The target was a bacterial GATA-type domain-containing protein.

Target sequence: MGHNDHMEDDGFNDFLQEVLNGESLEKATEGITKLVIDKGVNSLSEKQRYVFKRDVLDVYTIDGCTRCESPVPWSEMYAATDNGGLCNYCWHMSEKIKHE

Starting nanobody, numbered sequentially along the chain: QVQLQESGGGLVQAGGSLRLSCAASGRTFSIATRGWYRQAPGKEREFVATIIGETLTFYADSVKGRFTISRDNAKNTVYLQMNSLKPEDTAVYYCAARVLDLSVPPGAGRKVTDYWGQGTQVTVSS

Predicted complex (target, then binder):
Amino acid sequence: MGHNDHMEDDGFNDFLQEVLNGESLEKATEGITKLVIDKGVNSLSEKQRYVFKRDVLDVYTIDGCTRCESPVPWSEMYAATDNGGLCNYCWHMSEKIKHE
Amino acid sequence: QVQLQESGGGLVQAGGSLRLSCAASGRTFSIATRGWYRQAPGKEREFVATIIGETLTFYADSVKGRFTISRDNAKNTVYLQMNSLKPEDTAVYYCAARVLDLSVPPGAGRKVTDYWGQGTQVTVSS
């Protein structure tokens, strides 16, 4: 479905959906995460922002790839926190080395 | 093993501005989030601001609109621009980083470790 043509899709909502799909979140945390997907982070109260930061962002994000140290885009973030901290490029390179 | 070093604190008149810096060193690629906290005399340490990724920021309601958190990835440094300072902002400001144990999958009891800087004093005079 259409979105604002001038908004850049940085993958944040897709990242949150991957967390929802892959994790058994506490009920309040799940509800807050769905609210962020629906209405954005700015819709949260201060208390809800603390829960969201503590239980979602602080758990499922990293600043950079453990191999190349480049920032990890949101589209790769959930996979990176599951694969030992690797961006997609470094992950594929590590898989290539294992098969050689 | 992350080391954090704050700088930029000092004495400033009400209405003035300061910019705090927090330089990170060590195994900084494993940092999940970075932020600023503050502790005034006789009070508990309180959240001020955090930055996650490149653009996602949260602020305590008491500083929203006056403080701006930002980062410079090339310098591994996070900044807190503090404008329109009030005497109530007087505190020791601490930089904090949260690091994940990436050897554990998400949802399997992954440990997090918090690292703190030594703090920098900000004093706002009337």

All structures were computer models, and the effects on binding were predicted from them rather than measured.

The first variant combined Thr50Arg and Ile52Thr in the nanobody's CDR2, and its modelled interaction was far weaker than that of its parent, the starting design. Thr50 had rested against target Lys53, and Ile52 against target Leu57 and Thr61. The variant docked differently, with Arg50 forming a salt bridge to target Asp82 and Thr52 hydrogen-bonding to the target backbone from Asp82 to Gly84. These polar contacts apparently could not replace the original fit.

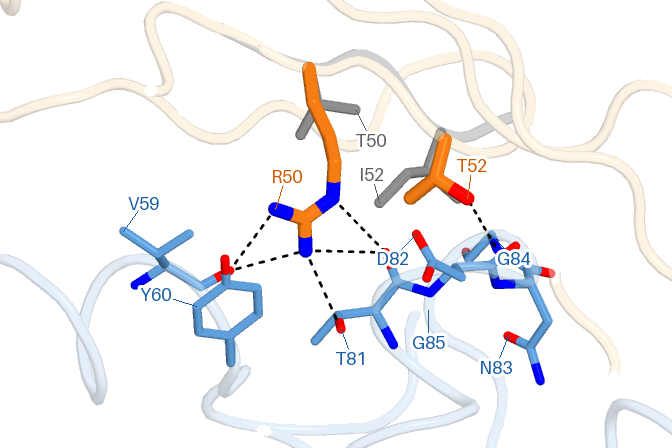
Thr50Arg and Ile52Thr, with the old binder laid onto the new pose, old side chains in gray, new ones in orange and target residues, including Thr81, Asp82 and Gly84, in blue. These views use one predicted model apiece and draw its polar contacts as dashes; only those that persist from model to model count as bonds in the text.

Ala32Asn, in CDR1, underperformed the parent in silico. The alanine had only grazed the target, whereas asparagine lay against target Asp58 and hydrogen-bonded to target Thr61. Elsewhere, binder Arg110 lost its packing against target Thr81. An amide must shed water to enter an interface, and its new bonds may not have repaid that cost.

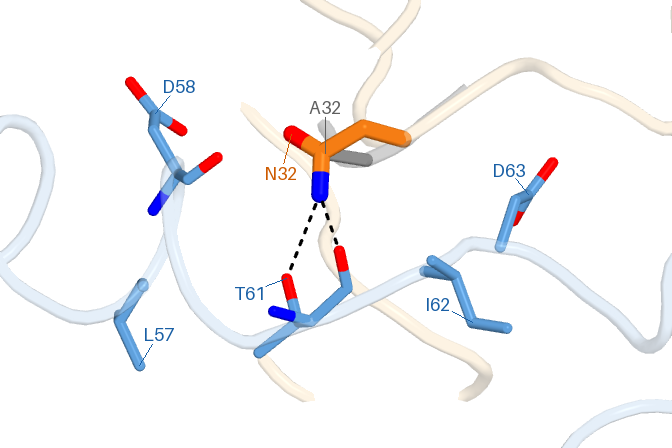
Ala32Asn beside target Asp58, Thr61 and Asp63.

With Arg34Ser in CDR1 and Leu100Ile and Arg110Asn in CDR3, the modelled interface deteriorated sharply. In the parent, Arg34 had formed a salt bridge with target Asp63, Leu100 had touched target Val59, and Arg110 had hydrogen-bonded to the target backbone at Val59 and Thr81. The variant could not be placed reliably. Serine and asparagine lack arginine's reach and charge, a plausible cause, although the mutations were not separated.

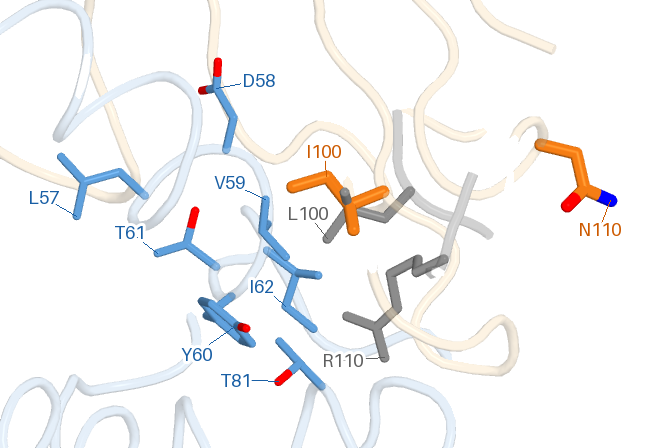
Leu100Ile and Arg110Asn laid onto the parent's pose, near target Val59, Tyr60 and Thr81.

Pairing Ile31Tyr in CDR1 with Phe58Glu in CDR2 made the modelled interaction much weaker, and no convincing complex emerged. Ile31 had lain against target Asp63, sharing a backbone hydrogen bond with it, while Phe58 had covered target Val41, Arg49, Phe52, Lys53 and Leu57. Despite the two basic residues, much of that patch is nonpolar and probably suited a carboxylate poorly. The bulkier tyrosine may also have contributed.

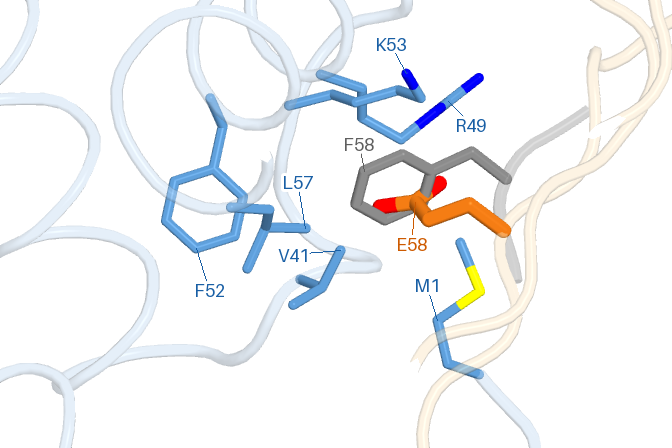
Phe58Glu with target Val41, Arg49, Phe52, Lys53 and Leu57.

A variant carrying Ile52Val in CDR2 and Pro106Ser in CDR3 outperformed the parent in silico. Valine kept the contacts with target Leu57 and Thr61, while serine gave up proline's contacts with target Tyr60, Thr81 and Asp82. Binder Ala32 gained a backbone hydrogen bond to target Thr61, and binder Leu100 reached target Ile62 and Thr81, though some other contacts lapsed. The loops may have settled more comfortably. Both mutations were carried forward in the new parent.

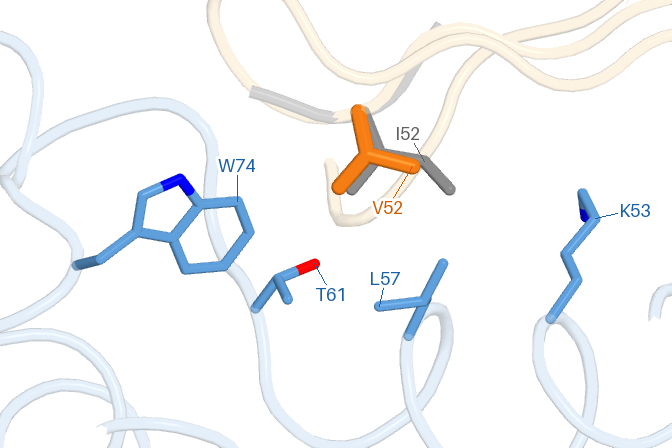
Ile52Val beside target Leu57, Thr61 and Trp74.

Phe29Asp in CDR1 and Tyr59Gln in CDR2 left the modelled interaction essentially unchanged. Aspartate still touched target Thr66 but lacked phenylalanine's backbone hydrogen bonds to target Asp63 and Gly64, and binder position 59 lost its backbone bond to target Arg49. Either these bonds mattered little or gains such as binder Leu56 meeting target Trp74 offset them. The parent was retained.

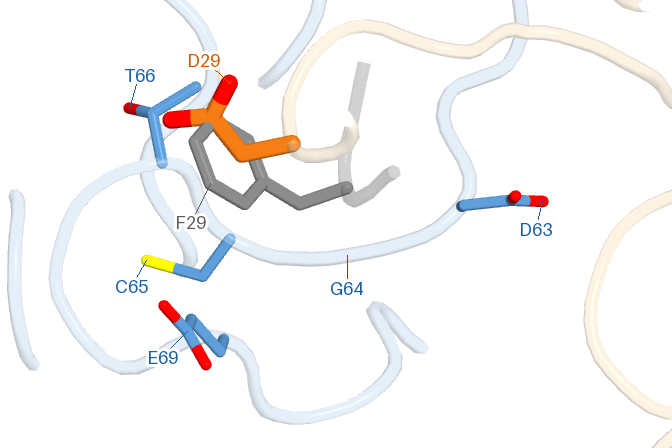
Phe29Asp near target Asp63, Gly64 and Thr66.

Leu56Tyr in CDR2 together with Arg110Tyr in CDR3 underperformed by a wide margin in silico, giving no trustworthy pose. Leu56 had sat against the hydrophobic target residues Phe12 and Leu57. In this parent, Arg110 had formed salt bridges with target Glu23 and Asp82 and hydrogen bonds with target Thr81. A neutral, rigid ring was unlikely to reproduce that network.

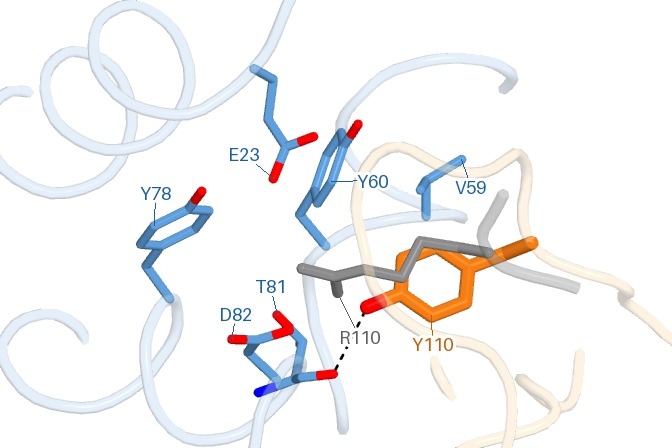
Arg110Tyr with target Glu23, Tyr60, Thr81 and Asp82.

When Leu56Tyr was instead combined with Arg34Asn in CDR1, the modelled interface deteriorated greatly. Tyrosine kept the contacts with target Phe12 and Leu57 and added target Trp74, but asparagine lost the salt bridge to target Asp63 and found no stable partner. Binder Leu100 also left target Ile62. The missing charge pair is a tempting explanation, although tyrosine could have been too bulky despite its contacts.

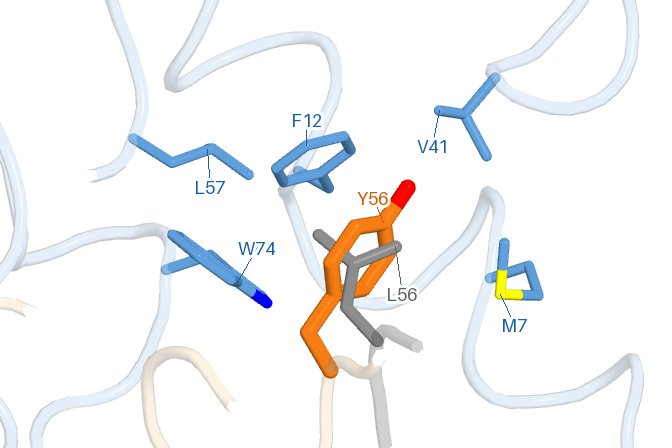
Leu56Tyr among target Phe12, Leu57 and Trp74.

Thr28Tyr and Ile31Lys in CDR1, with Leu102Ser in CDR3, weakened the modelled interaction. Binder position 28 remained peripheral, but the pose shifted and Lys31 lacked the backbone hydrogen bond to target Asp63. Leu102 had covered target Ile62, Gly84 and Gly85, whereas serine merely brushed target Thr81. Losing nonpolar packing in both loops probably loosened the fit more than new contacts elsewhere could repair.

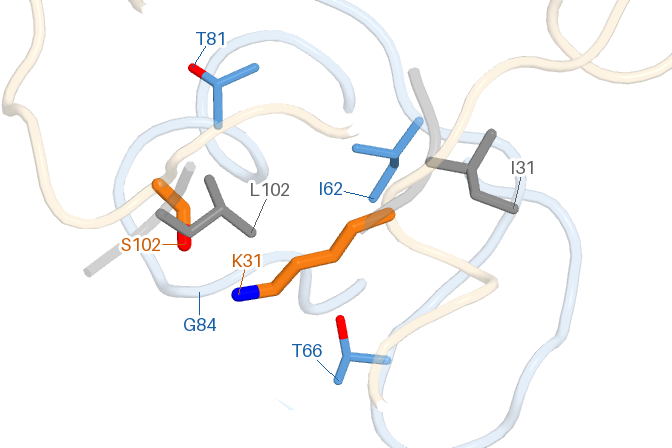
Ile31Lys and Leu102Ser near target Ile62, Thr66, Thr81 and Gly84, with the old binder laid onto the new pose.

The single CDR3 mutation Arg98Val made the modelled interaction stronger. Arginine had formed a salt bridge with target Asp58, but it had also held a positive charge close to target Lys53. Valine stayed in contact with that aspartate without any charge, and binder Leu56 gained contact with target Trp74. The salt bridge seems to have been worth less than the repulsion and desolvation that came with it. This variant became the parent.

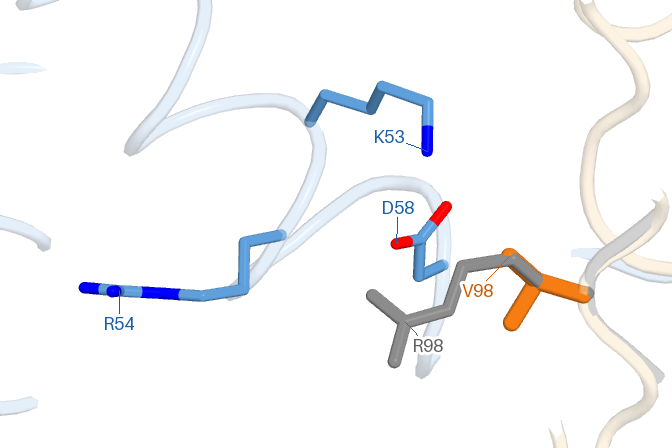
Arg98Val beside target Lys53, Arg54 and Asp58.

After Leu56Lys in CDR2 and Arg110Gly in CDR3, the modelled interaction was far weaker, and the nanobody had no well-defined position. Lysine brought a charge to a site that had faced target Phe12, Val41, Leu57 and Trp74. Glycine removed the side chain that had paired with target Glu23 and stretched across target Val59, Tyr60 and Thr81. Either change could have been costly.

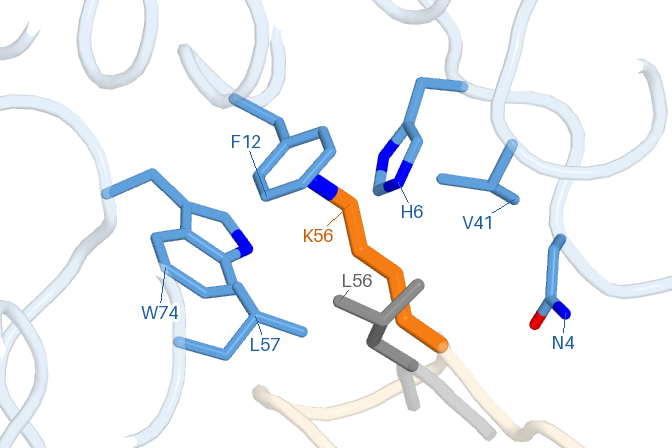
Leu56Lys laid onto the parent's pose, with target Phe12, Val41, Leu57 and Trp74.

The variant with Phe58Thr in CDR2 and Leu102Asn in CDR3 underperformed in silico. Threonine still met target Val41 and Arg49 but no longer reached target Phe52 or Leu57. Asparagine kept target Gly84 and lost target Ile62 and Gly85. Both mutations exchanged a hydrophobic side chain for a polar one, which probably buried less nonpolar surface.

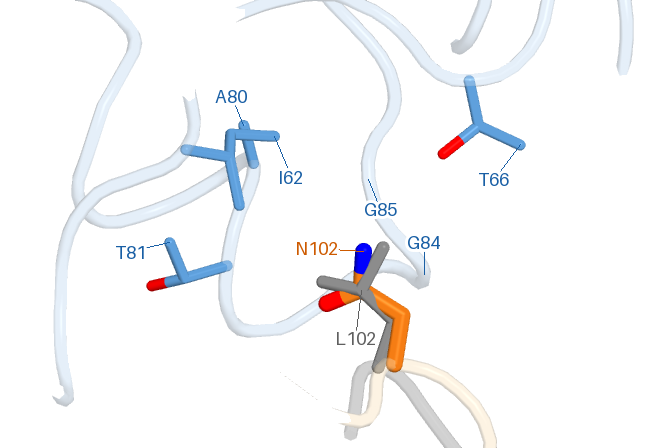
Leu102Asn near target Ile62, Gly84 and Gly85.

Thr57Leu in CDR2 and Val98Lys in CDR3 caused the modelled interface to deteriorate. Leucine touched target His3 and kept the backbone hydrogen bond to target Asn4, but lost the bond made by threonine's hydroxyl. Lysine lay against target Asp58 without forming a salt bridge, and binder Leu56 parted from target Trp74. The result was consistent with positive charge being unwelcome at binder position 98.

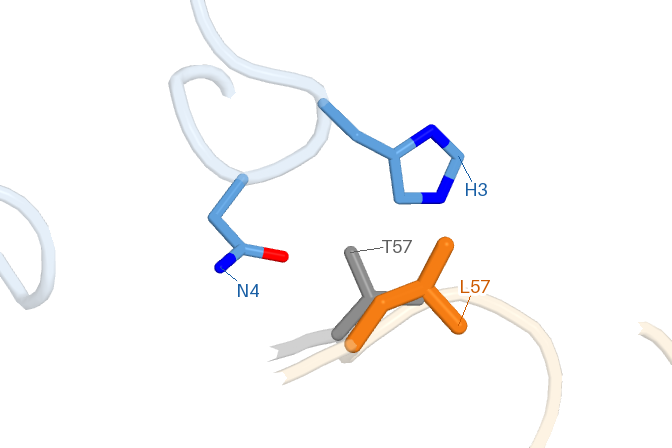
Thr57Leu beside target His3 and Asn4.

Thr33Ser in CDR1, combined with the reversion Val98Arg, gave a weaker modelled interaction. Serine hydrogen-bonded to target Lys53 and Asp58 but lost threonine's packing against target Leu57 and Asp58. Arginine recovered both its salt bridge and its closeness to the like-charged target Lys53. Since valine had already outperformed arginine as a single mutation, the reversion probably explained at least part of the decline.

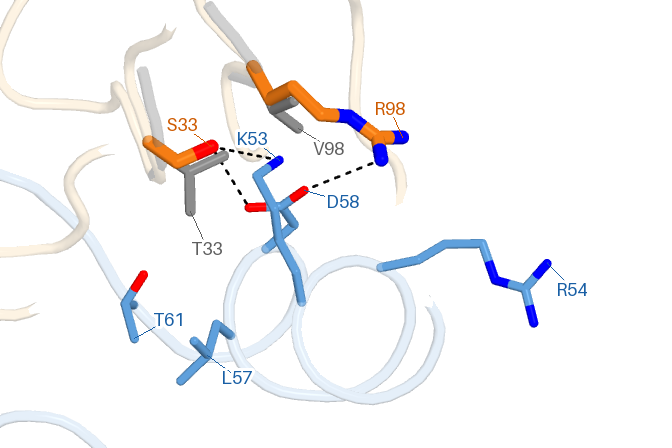
Thr33Ser and Val98Arg with target Lys53, Leu57 and Asp58.

Thr33Val in CDR1, with Ser106Asn and Val112Ile in CDR3, performed about as well as the parent in silico and was not kept. Valine preserved threonine's packing without its hydrogen bond to target Asp58, and Ile112 stayed on target Val59. Where Ser106 had engaged only target Asp82, asparagine also reached target Tyr60, Tyr78 and Thr81. Binder Leu100, Leu102 and Arg110 all lost some packing, so gains and losses may have cancelled.

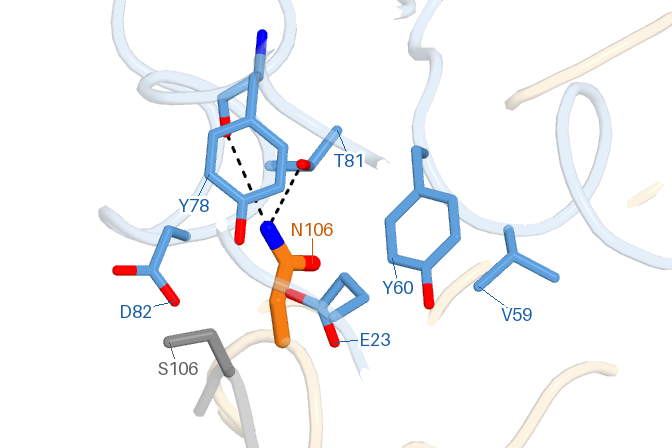
Ser106Asn among target Tyr60, Tyr78, Thr81 and Asp82.

With Val52Leu in CDR2 and Leu100Met and Arg110Phe in CDR3, the modelled interface deteriorated severely, leaving no dependable pose. Val52 had fitted against target Leu57, Thr61 and Trp74, and Leu100 against target Val59 and Thr81. Those two positions stayed hydrophobic, so suspicion fell mainly on Phe110, which could supply neither arginine's charge nor its side-chain hydrogen bonds.

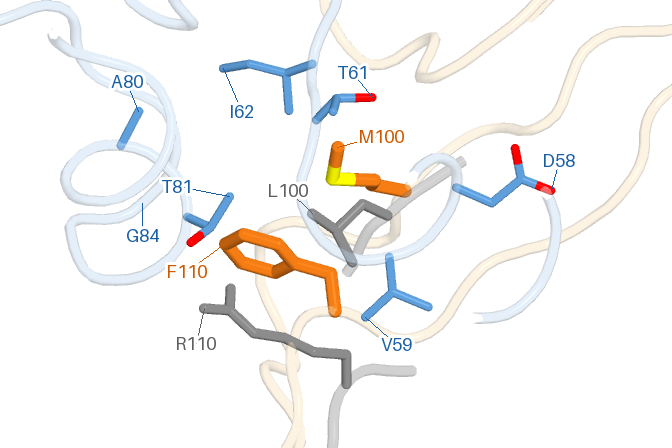
Leu100Met and Arg110Phe near target Val59, Ile62 and Thr81.

Phe29Tyr in CDR1, plus Leu100Met and Leu102Ile in CDR3, made no appreciable difference to the modelled interface, and the parent stood. Tyr29 remained on target Thr66, Met100 exchanged target Val59 for Ile62, and Ile102 retained only target Gly84. These sites seemed to accept conservative replacements, which suggested that methionine had not been the main problem in the preceding variant.

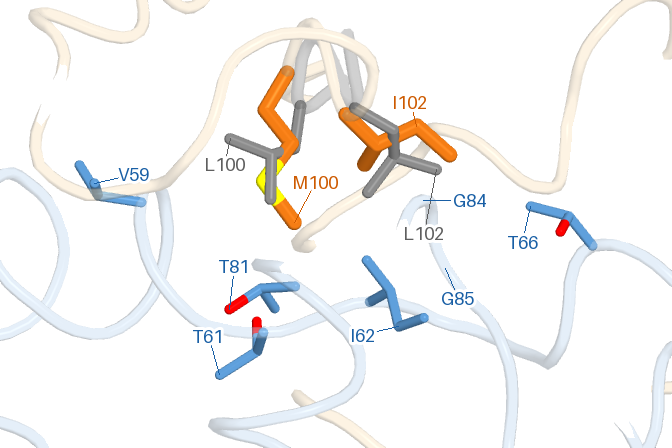
Leu100Met and Leu102Ile with target Val59, Ile62, Thr81 and Gly84.

Ile31Val in CDR1, Phe58Leu in CDR2 and the reversion Ser106Pro in CDR3 improved the modelled interface, and all three passed into the new parent. Val31 kept the backbone hydrogen bond to target Asp63 and also nestled against it. Leu58 retained only target Val41, while Pro106 traded serine's bonds with target Asp82 for packing against target Tyr60. Binder Thr55 gained a hydrogen bond to target Asp10, but other contacts disappeared, so the contacts alone did not explain the gain.

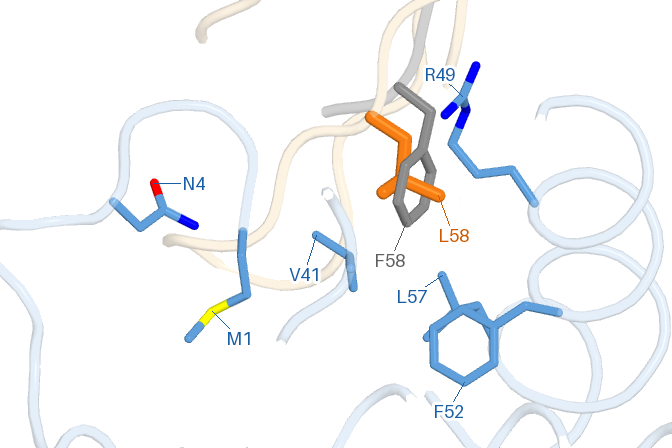
Phe58Leu beside target Val41, Arg49, Phe52 and Leu57.

Val31Lys and Thr33Gln in CDR1, together with Arg110Met in CDR3, greatly underperformed the parent in silico, and no credible binding geometry was found. Longer side chains replaced compact ones that had sat against target Asp63, Leu57 and Asp58, and may have crowded that surface. Methionine approaches arginine in length but could not donate its hydrogen bonds to the target backbone at Val59 and Thr81.

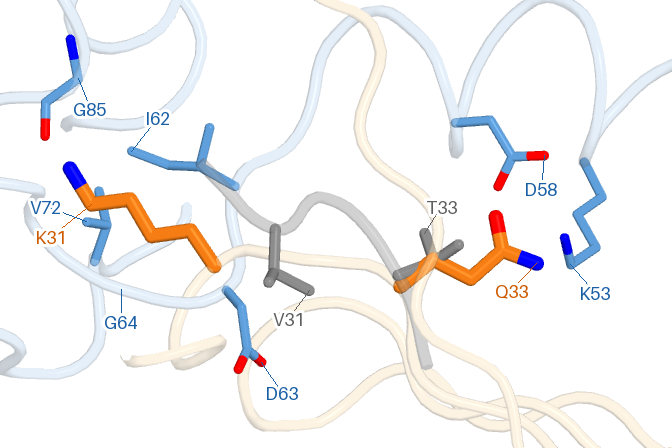
Val31Lys and Thr33Gln laid onto the parent's pose, near target Asp58, Ile62 and Asp63.

The best design overall carried Ile31Val, Ile52Val, Phe58Leu and Arg98Val, with binder position 106 back at proline. It far outperformed the starting nanobody in silico, and its interface was predicted with confidence.

Its sequence: QVQLQESGGGLVQAGGSLRLSCAASGRTFSVATRGWYRQAPGKEREFVATIVGETLTLYADSVKGRFTISRDNAKNTVYLQMNSLKPEDTAVYYCAAVVLDLSVPPGAGRKVTDYWGQGTQVTVSS

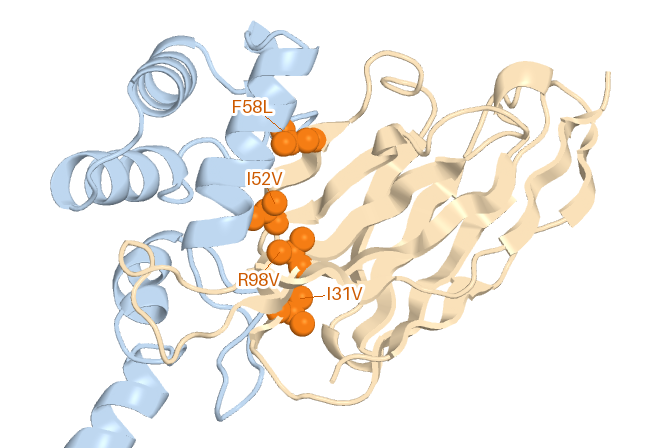
The whole final complex, with the target in pale blue, the binder in pale orange and the side chains that differ from the start as orange spheres.

Against this target, the predictions favored modestly sized hydrophobic side chains supported by well-placed polar contacts. In CDR2, that meant binder Val52 on target Leu57 and Thr61, binder Leu56 among target Phe12, Val41, Leu57 and Trp74, and binder Leu58 on target Val41. In CDR3, it meant an uncharged Val98 beside target Asp58, nonpolar residues at 100 and 102 over target Val59, Ile62 and Gly84, and Pro106 against target Tyr60, although position 106 accepted other side chains. In CDR1, compact residues at 31 to 33 were preferred along target Asp58 and Asp63.

The predictions also favored keeping binder Arg110, which hydrogen-bonded to the target backbone at Val59 and Thr81. Every variant that replaced it lost a reliable pose, though each carried other mutations too. The case for binder Leu56 and Arg34 likewise rested on combined mutations, and in the final model the salt bridge to target Asp63 came from the binder's framework Arg71, with none from Arg34. The binder changes to avoid, on these predictions, were positive charge at 98, asparagine at 32 and, less certainly, large residues at 31 and polar or charged ones at 52, 56, 58 and 102.